# Fitting a nanobody to a DUF982 protein

A lone tyrosine supplies the only aromatic ring on the surface we are considering. It belongs to a DUF982 domain-containing protein from Paracoccus, and sits in a mostly helical patch that mixes small, greasy and charged residues.

Here is the target: MPRITIRPVTYEEHAGKFRTVTDARGIGTALMMYCDPDDPAYQRAAEACLELEGGSADAEQVRFDFIAALEAAGVFVRDP

And here is the starting nanobody: QVQLQESGGGLVQAGGSLRLSCAASRSLSKISSMNWYRQPPGMQRELVATITSRGNIDYADSVKGRFTISRDRARNTVYLQMNSLKPEDTGVYYCNAQLGSSRLGIRLSYWGQGTQVTVSS

Folding the sequences together gives this model.
């Protein structure tokens, strides 16, 4: 099955407003919006996202890297 | 994390040749292009040669006909054959890998540490 998701990640977009992400497209959008492309945490999450889309990734590892990138960018993640 | 390691730089007389190599520490998924840049003394870094994932090749006008970029996919290595070298080719040569997915909005760029090329007159 080519459809690949992660266990949901919910993060604070604005004060009190939350967004939930479950797939590579949502991860890529969030990384582009919030992260510094020169931050090593961004780079790890972006690589993980590419591998998730390619079907070779461990979804829990991708989720971990994504959360780490959001936190490095100062974005609050609920229930990580 | 991916590391790029350049080698093959050195001191050479004008008219001579050098072959630069750039080895990636592991296979790169979603590679878009492998590139060579150079930074002449006191100048900005400039693109020298590009090879895309589909095999399209492009060169800076200043090196066309003298430089050849090539790739060994099995070894994750890119080469720059530099012939008929001139003093103005002097600089630090950097390997660059660009990865990404336009569908995901992801662009990644990795740089090597650089290798010095010095062309004496």
């Amino acid at each position: 099955m080519p459809r690949i998701t992660i266990r949901p990640v919910t993060y604070e977009e604005h004060a009190g407003k939350f967004r939930t992400v479950t797939d590579a497209r949502g991860i890529g959008t969030a990384l582009m919006m919030y992260c510094d492309p020169d931050d090593p945490a961004y780079q790890r999450a972006a690589e993980a996202c590419l591998e998730l889309e390619g079907g070779s990734a461990d979804a829990e590892q991708v989720r971990f890297d994504f959360i780490a990138a959001l936190e490095a960018a100062g974005v609050f993640v609920r229930d990580p | 994390q991916v590391q790029l390691q350049e080698s093959g730089g050195g001191l050479v007389q004008a008219g001579g040749s050098l072959r630069l190599s750039c080895a990636a520490s592991r296979s790169l998924s979603k590679i878009s292009s492998m590139n060579w840049y150079r930074q002449p003394p006191g100048m900005q870094r400039e693109l020298v040669a590009t090879i895309t994932s589909r095999g399209n090749i492009d060169y800076a006008d200043s090196v066309k006909g003298r430089f050849t970029i090539s790739r060994d996919r099995a070894r994750n290595t890119v080469y720059l054959q530099m012939n008929s070298l001139k003093p103005e080719d002097t600089g630090v040569y950097y390997c660059n890998a660009q990865l990404g997915s336009s569908r995901l909005g992801i662009r990644l760029s990795y740089w090597g540490q650089g290798t010095q090329v010095t062309v004496s007159s």

All the structures and binding effects I describe come from computer prediction, with no laboratory measurement behind them. Residues are numbered sequentially along each chain, without an antibody scheme.

At the outset, the binder's CDR3 loop lays Leu104, Ile106 and Leu108 against the target's helices, and its Tyr110 hydrogen-bonds to target Glu47. CDR1 contributes Arg26 and Lys30. Each design modifies the best binder so far, which I call the working design.

## 1. R26N, S29M, I106V and L108R

In CDR1, Arg26 forms a salt bridge with target Glu47, and Ser29 grazes Glu51. In CDR3, Ile106 rests on target Gly28, Ala46, Cys49 and Leu50, and Leu108 on Gln43, Ala46 and Glu47.

Here's the takeaway for these substitutions: predicted binding deteriorates. No reliable pose emerges. Shortening one greasy side chain and charging another may be responsible, as may removing the salt bridge.

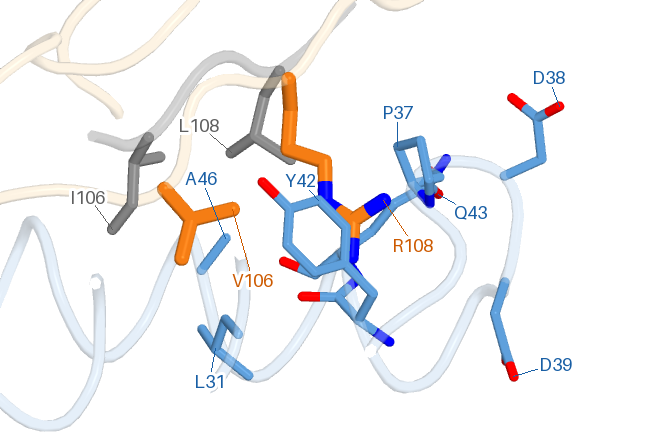
L108R and I106V are overlaid on the earlier pose, with old side chains gray, new ones orange, and target residues including Tyr42, Gln43 and Ala46 blue. Each close-up shows one of several predicted models, with close polar atoms joined by dashes; a bond that most other predictions lack is treated as absent in the text.

## 2. I106G and R107M

We return to the starting binder, where Ile106 nestles between target helices and Arg107 only brushes target Tyr42.

With this pair in place, the binder is predicted to underperform the working design. Its placement becomes uncertain, plausibly because glycine removes a packing side chain and loosens the loop.

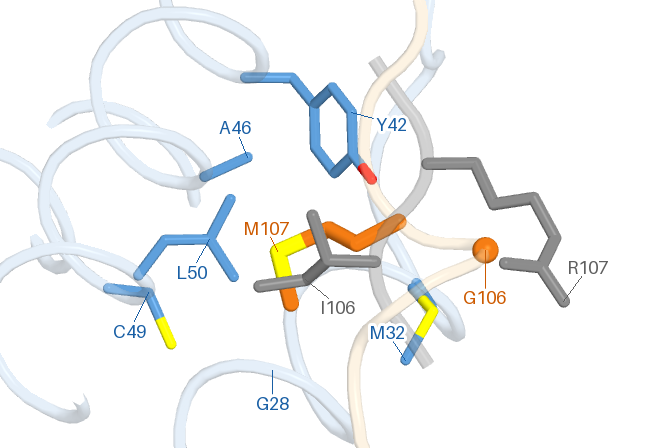
R107M and I106G appear with target Gly28, Tyr42, Ala46 and Leu50.

## 3. R103K and G105T

Both positions lie in CDR3. Arg103 skims target Arg25 and Glu53, while Gly105 just reaches Met32.

Introducing these substitutions raises predicted binding, and this becomes the working design. Lys103 grazes target Glu53, and Thr105 lightly meets Gly28, Thr29 and Met32. Nearby, binder Leu99, Leu104 and Ile106 gain packing against target Glu47, Leu50 and Leu31, respectively. Threonine may steady the loop, though we cannot separate its effect from lysine's.

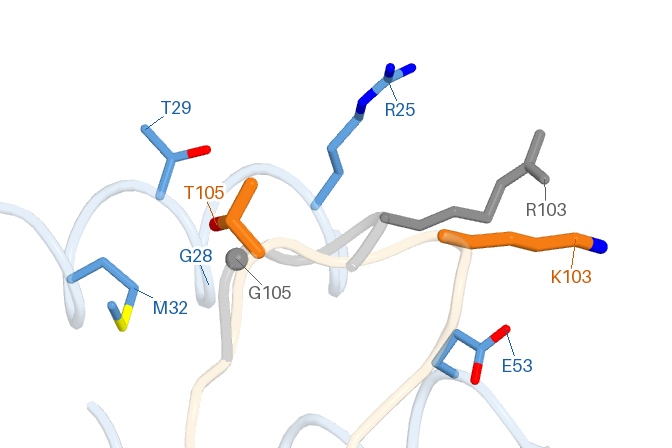
R103K and G105T are shown beside target Gly28, Thr29, Met32 and Glu53.

## 4. K103S and S109T

Binder Lys103 has only a glancing contact with target Glu53, and Ser109 has no consistent partner.

The flag on this pair is a predicted affinity loss, so we leave it behind. Ser103 hydrogen-bonds to Glu53, and Thr109 stays unengaged. However, binder Leu99 and Leu104 lose their new packing, and binder Gln1 loses a hydrogen bond to target Gln43. Those losses may outweigh the gain.

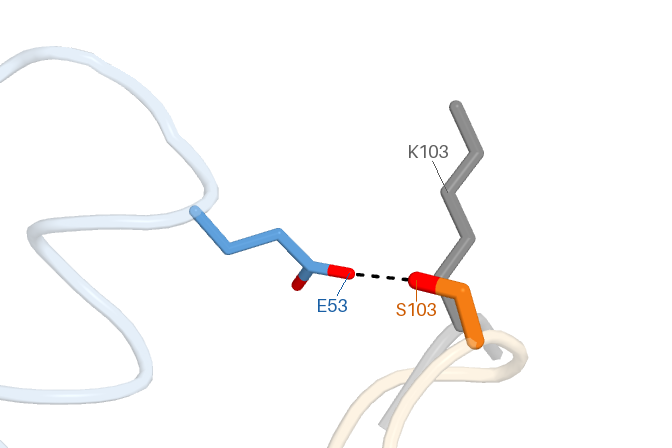
K103S is drawn with target Glu53.

## 5. K30S and G100I

Lys30, in CDR1, leans on target Leu50 and now pairs with Glu53. Gly100, in CDR3, hardly reaches Leu50.

The takeaway here is that modelled binding improves, and we keep both substitutions. Neither new residue holds a steady contact. Instead, binder Lys103 takes over the Glu53 salt bridge, while Thr105 bonds to target Gly28's backbone and presses against Met32. Binder Gln1, Arg26 and Leu99 lose contacts, so the benefit may come from CDR3 settling more favorably.

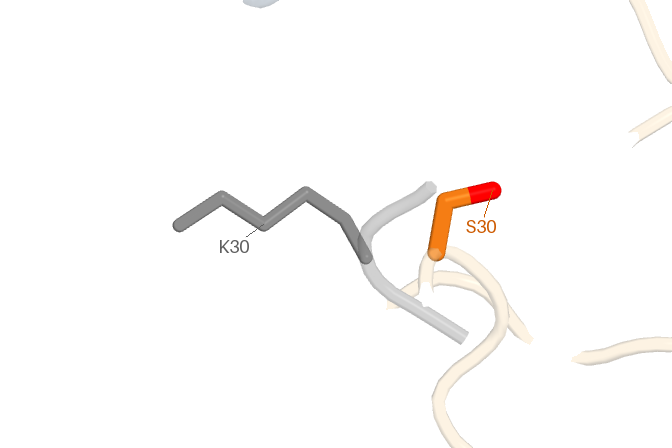
K30S is shown with the old binder laid onto the new pose and no target residue near enough to draw.

## 6. I106L, R107H, L108I and Y110S

Binder Ile106 and Leu108 flank target Ala46. Arg107's backbone hydrogen-bonds to target Tyr42, and Tyr110 both bonds to and lies against Glu47.

With these substitutions, the binder falls far below the working design in the prediction, and no dependable pose remains. Leucine and isoleucine are similarly greasy but branch differently, so shape may matter, although losing the tyrosine could also explain it.

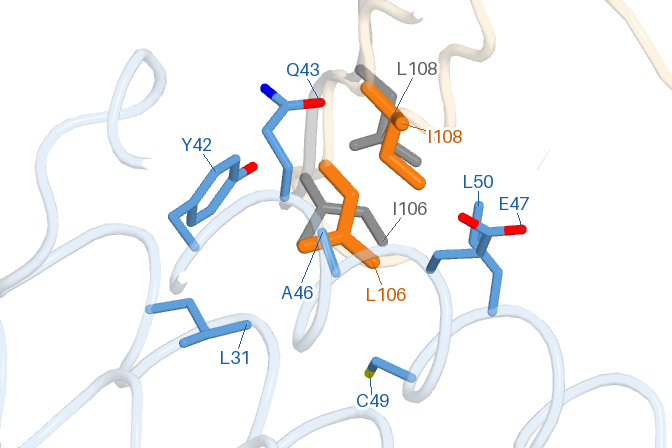
I106L and L108I appear among target Tyr42, Ala46, Glu47 and Leu50.

## 7. L104E and L108M

Binder Leu104 sits among target Ala24, Arg25, Cys49, Leu50 and Glu53. Leu108 covers target Gln43, Ala46 and Glu47.

Introducing this pair is expected to lower binding sharply. The new contacts cannot be trusted, but I suspect the cost of burying a carboxylate in a partly greasy hollow beside Glu53.

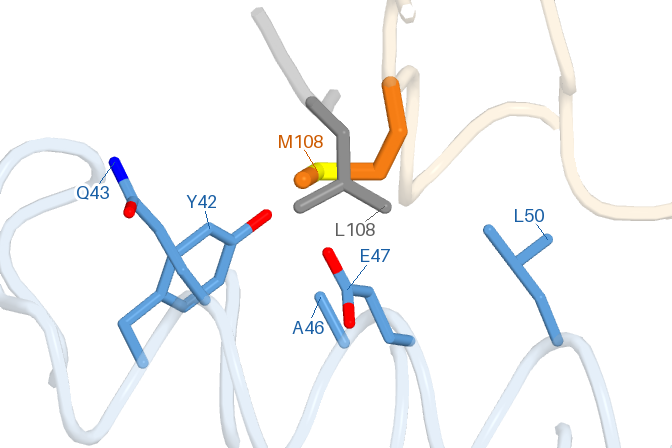
L108M is shown near target Gln43, Ala46 and Glu47.

## 8. L104R and Y110R

Again we start with binder Leu104 in its hollow, and with Tyr110 bonded to target Glu47.

The flag on these arginines is a large predicted affinity loss. Positive charges might seem suited to target Glu53 and Glu47, yet no convincing complex forms. Charge attraction probably cannot replace the fit of the original side chains.

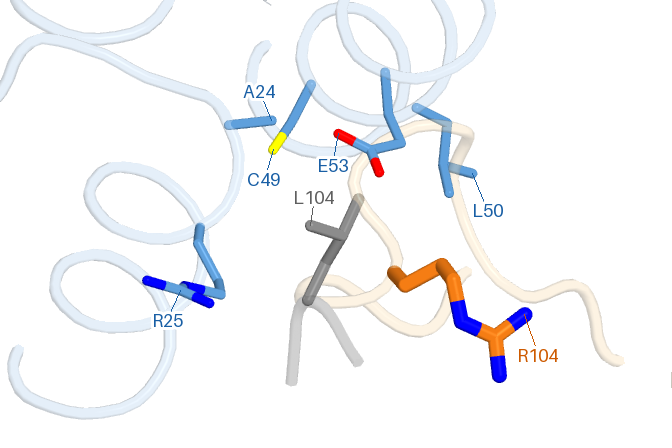
L104R is overlaid on the earlier pose among target Ala24, Arg25, Cys49, Leu50 and Glu53.

## 9. S101V, S102E, K103S and S109T

Along CDR3, Ser101 grazes target Leu50, Ser102 has no regular partner, Lys103 pairs with Glu53, and Ser109 brushes Gln43.

With these in place, the binder is predicted to outperform the working design, and so replaces it. Val101 packs against target Leu50, and Thr109 makes a backbone hydrogen bond to Gln43. Glu102 stays free, while Ser103 gives up the salt bridge and skims target Arg25. Binder Arg107 now lies on target Pro37 and pairs with Asp38, although Leu108 leaves Gln43.

Remember that K103S and S109T fare worse in design 4. Their context apparently matters, perhaps including valine's new greasy contact.

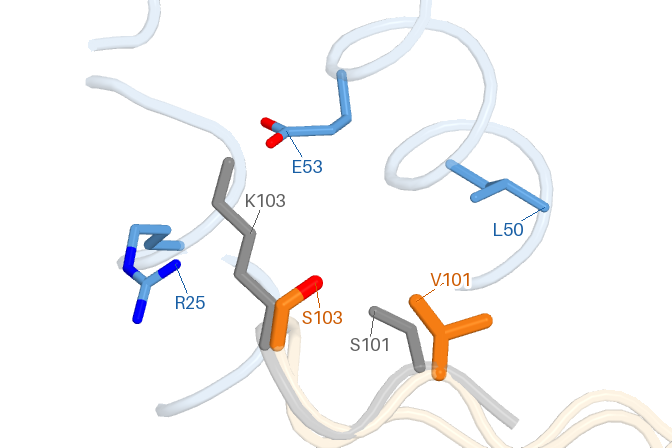
K103S and S101V appear with target Arg25, Leu50 and Glu53.

## 10. L104F, R107L, T109I and Y110K

Binder Leu104 fills its hollow, and Arg107 engages target Pro37, Asp38 and Tyr42. Thr109 and Tyr110 bond to target Gln43 and Glu47, respectively.

Here's the takeaway for this set: computed binding deteriorates badly. With no trustworthy pose, we can only infer why. Phenylalanine may crowd the hollow, and leucine cannot keep arginine's salt bridge.

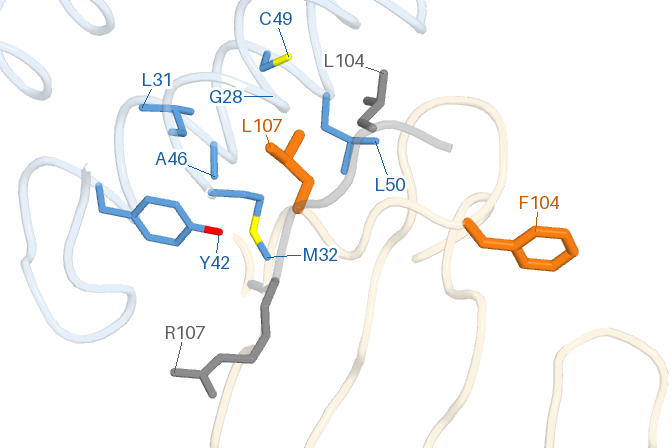
R107L and L104F are drawn with target Met32, Tyr42, Cys49 and Leu50.

## 11. T105N, I106Y, L108Y and Y110S

Binder Thr105 now bonds to the backbone of target Gly28 and Thr29 and rests on Met32. Ile106 and Leu108 share target Ala46, while Leu108 and Tyr110 meet Glu47.

Introducing these substitutions greatly lowers predicted binding and leaves the pose unresolved. The new tyrosines may be too bulky where the loop runs close to the helix.

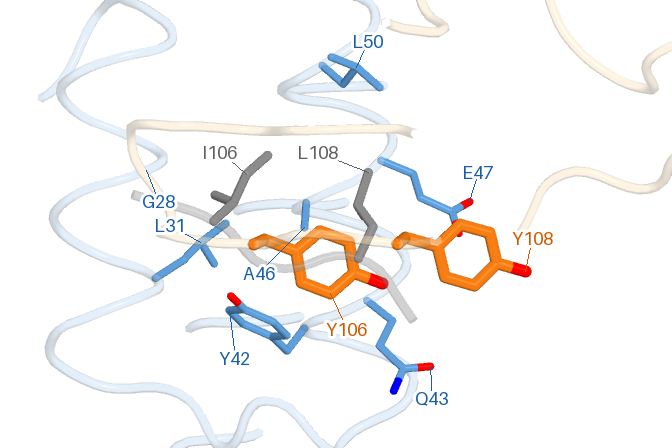
I106Y and L108Y are shown around target Tyr42, Ala46 and Glu47.

## 12. L104H and I106K

Binder Leu104 spans the gap between target Ala24 and Leu50, and Ile106 sits on Ala46.

The flag on this pair is a steep drop in predicted affinity. The binder finds no clear placement. Both substitutions put polar groups where hydrocarbon was packed, which likely makes burial costly.

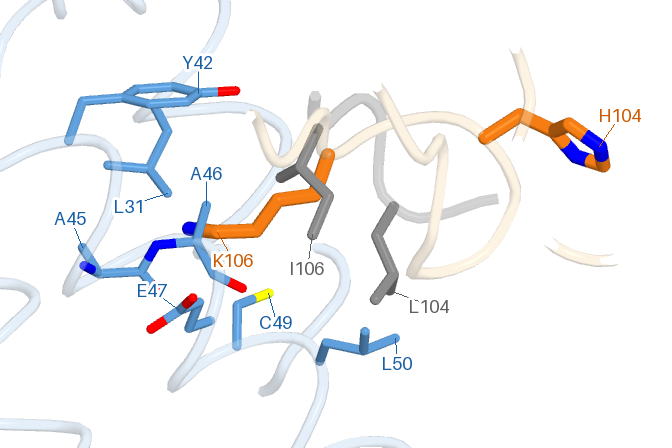
I106K and L104H are overlaid on the earlier pose near target Leu31, Ala46, Cys49 and Leu50.

## 13. N56I and L99K

Neither Asn56, in CDR2, nor Leu99, in CDR3, currently has a lasting target contact.

With both substitutions, the binder roughly matches the working design in predicted binding, and we adopt neither. Ile56 remains unengaged and Lys99 merely grazes target Leu50, so these positions appear peripheral.

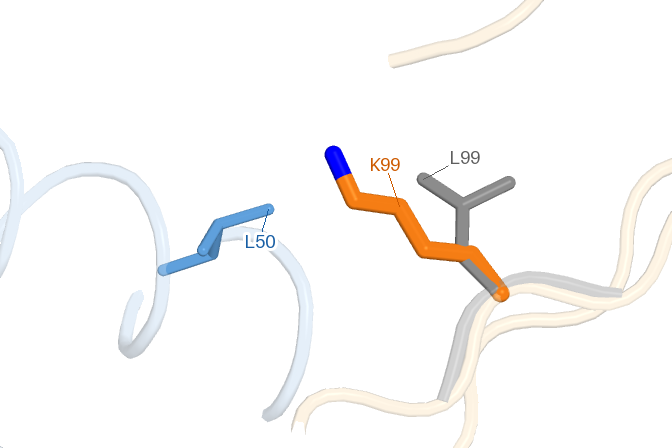
L99K is drawn beside target Leu50.

## 14. V101F, R107F, L108N and Y110H

Binder Val101 touches target Leu50, and Arg107 pairs with Asp38. Leu108 covers target Ala46 and Glu47, with Tyr110 bonding to the latter.

The takeaway for this group is that predicted binding deteriorates severely. No credible pose survives. Removing a salt bridge while making a greasy contact polar is a plausible cause.

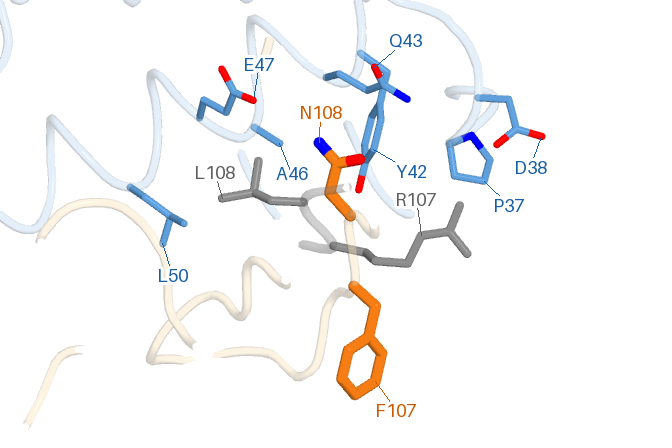
R107F and L108N appear with target Pro37, Asp38, Tyr42 and Ala46.

## 15. N56I, T105G, R107H and T109S

Binder Asn56 is unengaged, Thr105 grips the target helix at Gly28, Arg107 reaches Pro37 and Asp38, and Thr109 bonds to Gln43.

Introducing this set lowers modelled binding. Gly105 loses threonine's hydrogen bonds, His107 keeps only the backbone bond to target Tyr42, Ser109 just brushes Gln43, and Ile56 stays free. Binder Ile106 and Leu108 gain packing as Leu104 loses some, which seemingly fails to repay the missing polar contacts.

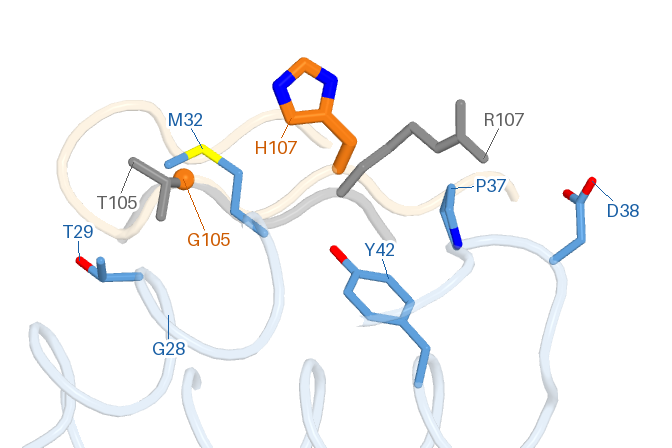
R107H and T105G are shown with target Gly28, Met32, Asp38 and Tyr42.

## 16. S103T, T105D, T109E and Y110F

Binder Ser103 skims target Arg25, Thr105 bonds to the target backbone, Thr109 to Gln43, and Tyr110 to Glu47.

The flag here is a predicted affinity loss. Thr103 and Glu109 preserve their predecessors' contacts. Asp105 bonds to target Thr29 and touches Met32 but lacks the Gly28 bond, while Phe110 lies against Glu47 without bonding. Binder Leu104 and Arg107 also slip off target Cys49 and Pro37. The missing hydroxyls at 105 and 110 may explain the decline.

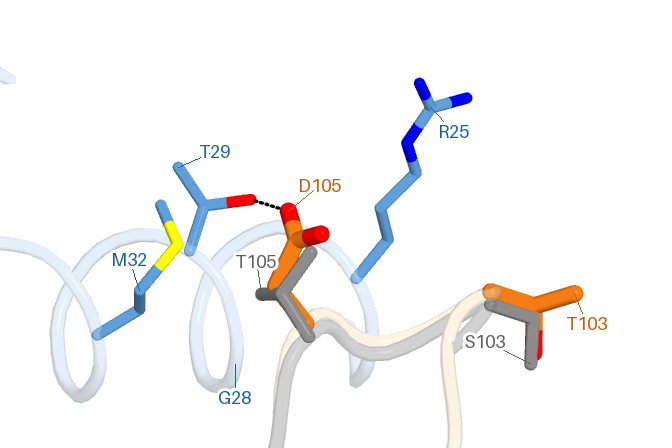
T105D and S103T appear beside target Arg25, Gly28, Thr29 and Met32.

## What this target wants

The best overall is design 9, carrying K30S, G100I, S101V, S102E, R103S, G105T and S109T. It is predicted to bind far better than the start, with moderate confidence in its interface.

Its sequence is: QVQLQESGGGLVQAGGSLRLSCAASRSLSSISSMNWYRQPPGMQRELVATITSRGNIDYADSVKGRFTISRDRARNTVYLQMNSLKPEDTGVYYCNAQLIVESLTIRLTYWGQGTQVTVSS

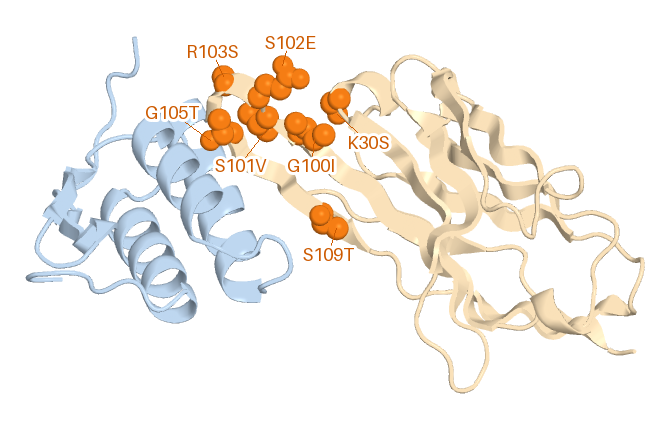
The whole final complex shows the target in pale blue, the binder in pale orange, and side chains that differ from the start as orange spheres.

The predictions favor an interface carried by CDR3, with aliphatic side chains against the helices: Val101 on target Leu50, Leu104 in the hollow beside Cys49, and Ile106 and Leu108 around Ala46.

They also favor polar contacts woven between these. Binder Thr105 bonds to the target's helical backbone, Arg107 pairs with Asp38, and Tyr110 offers a hydroxyl to Glu47. The binder's backbone at 107 and 109 bonds to target Tyr42 and Gln43.

What they disfavor is charge, extra bulk or shrinkage at binder positions 104, 106 and 108. Every design altering any of these loses a reliable pose, though each carries several substitutions, so no single one can take the blame.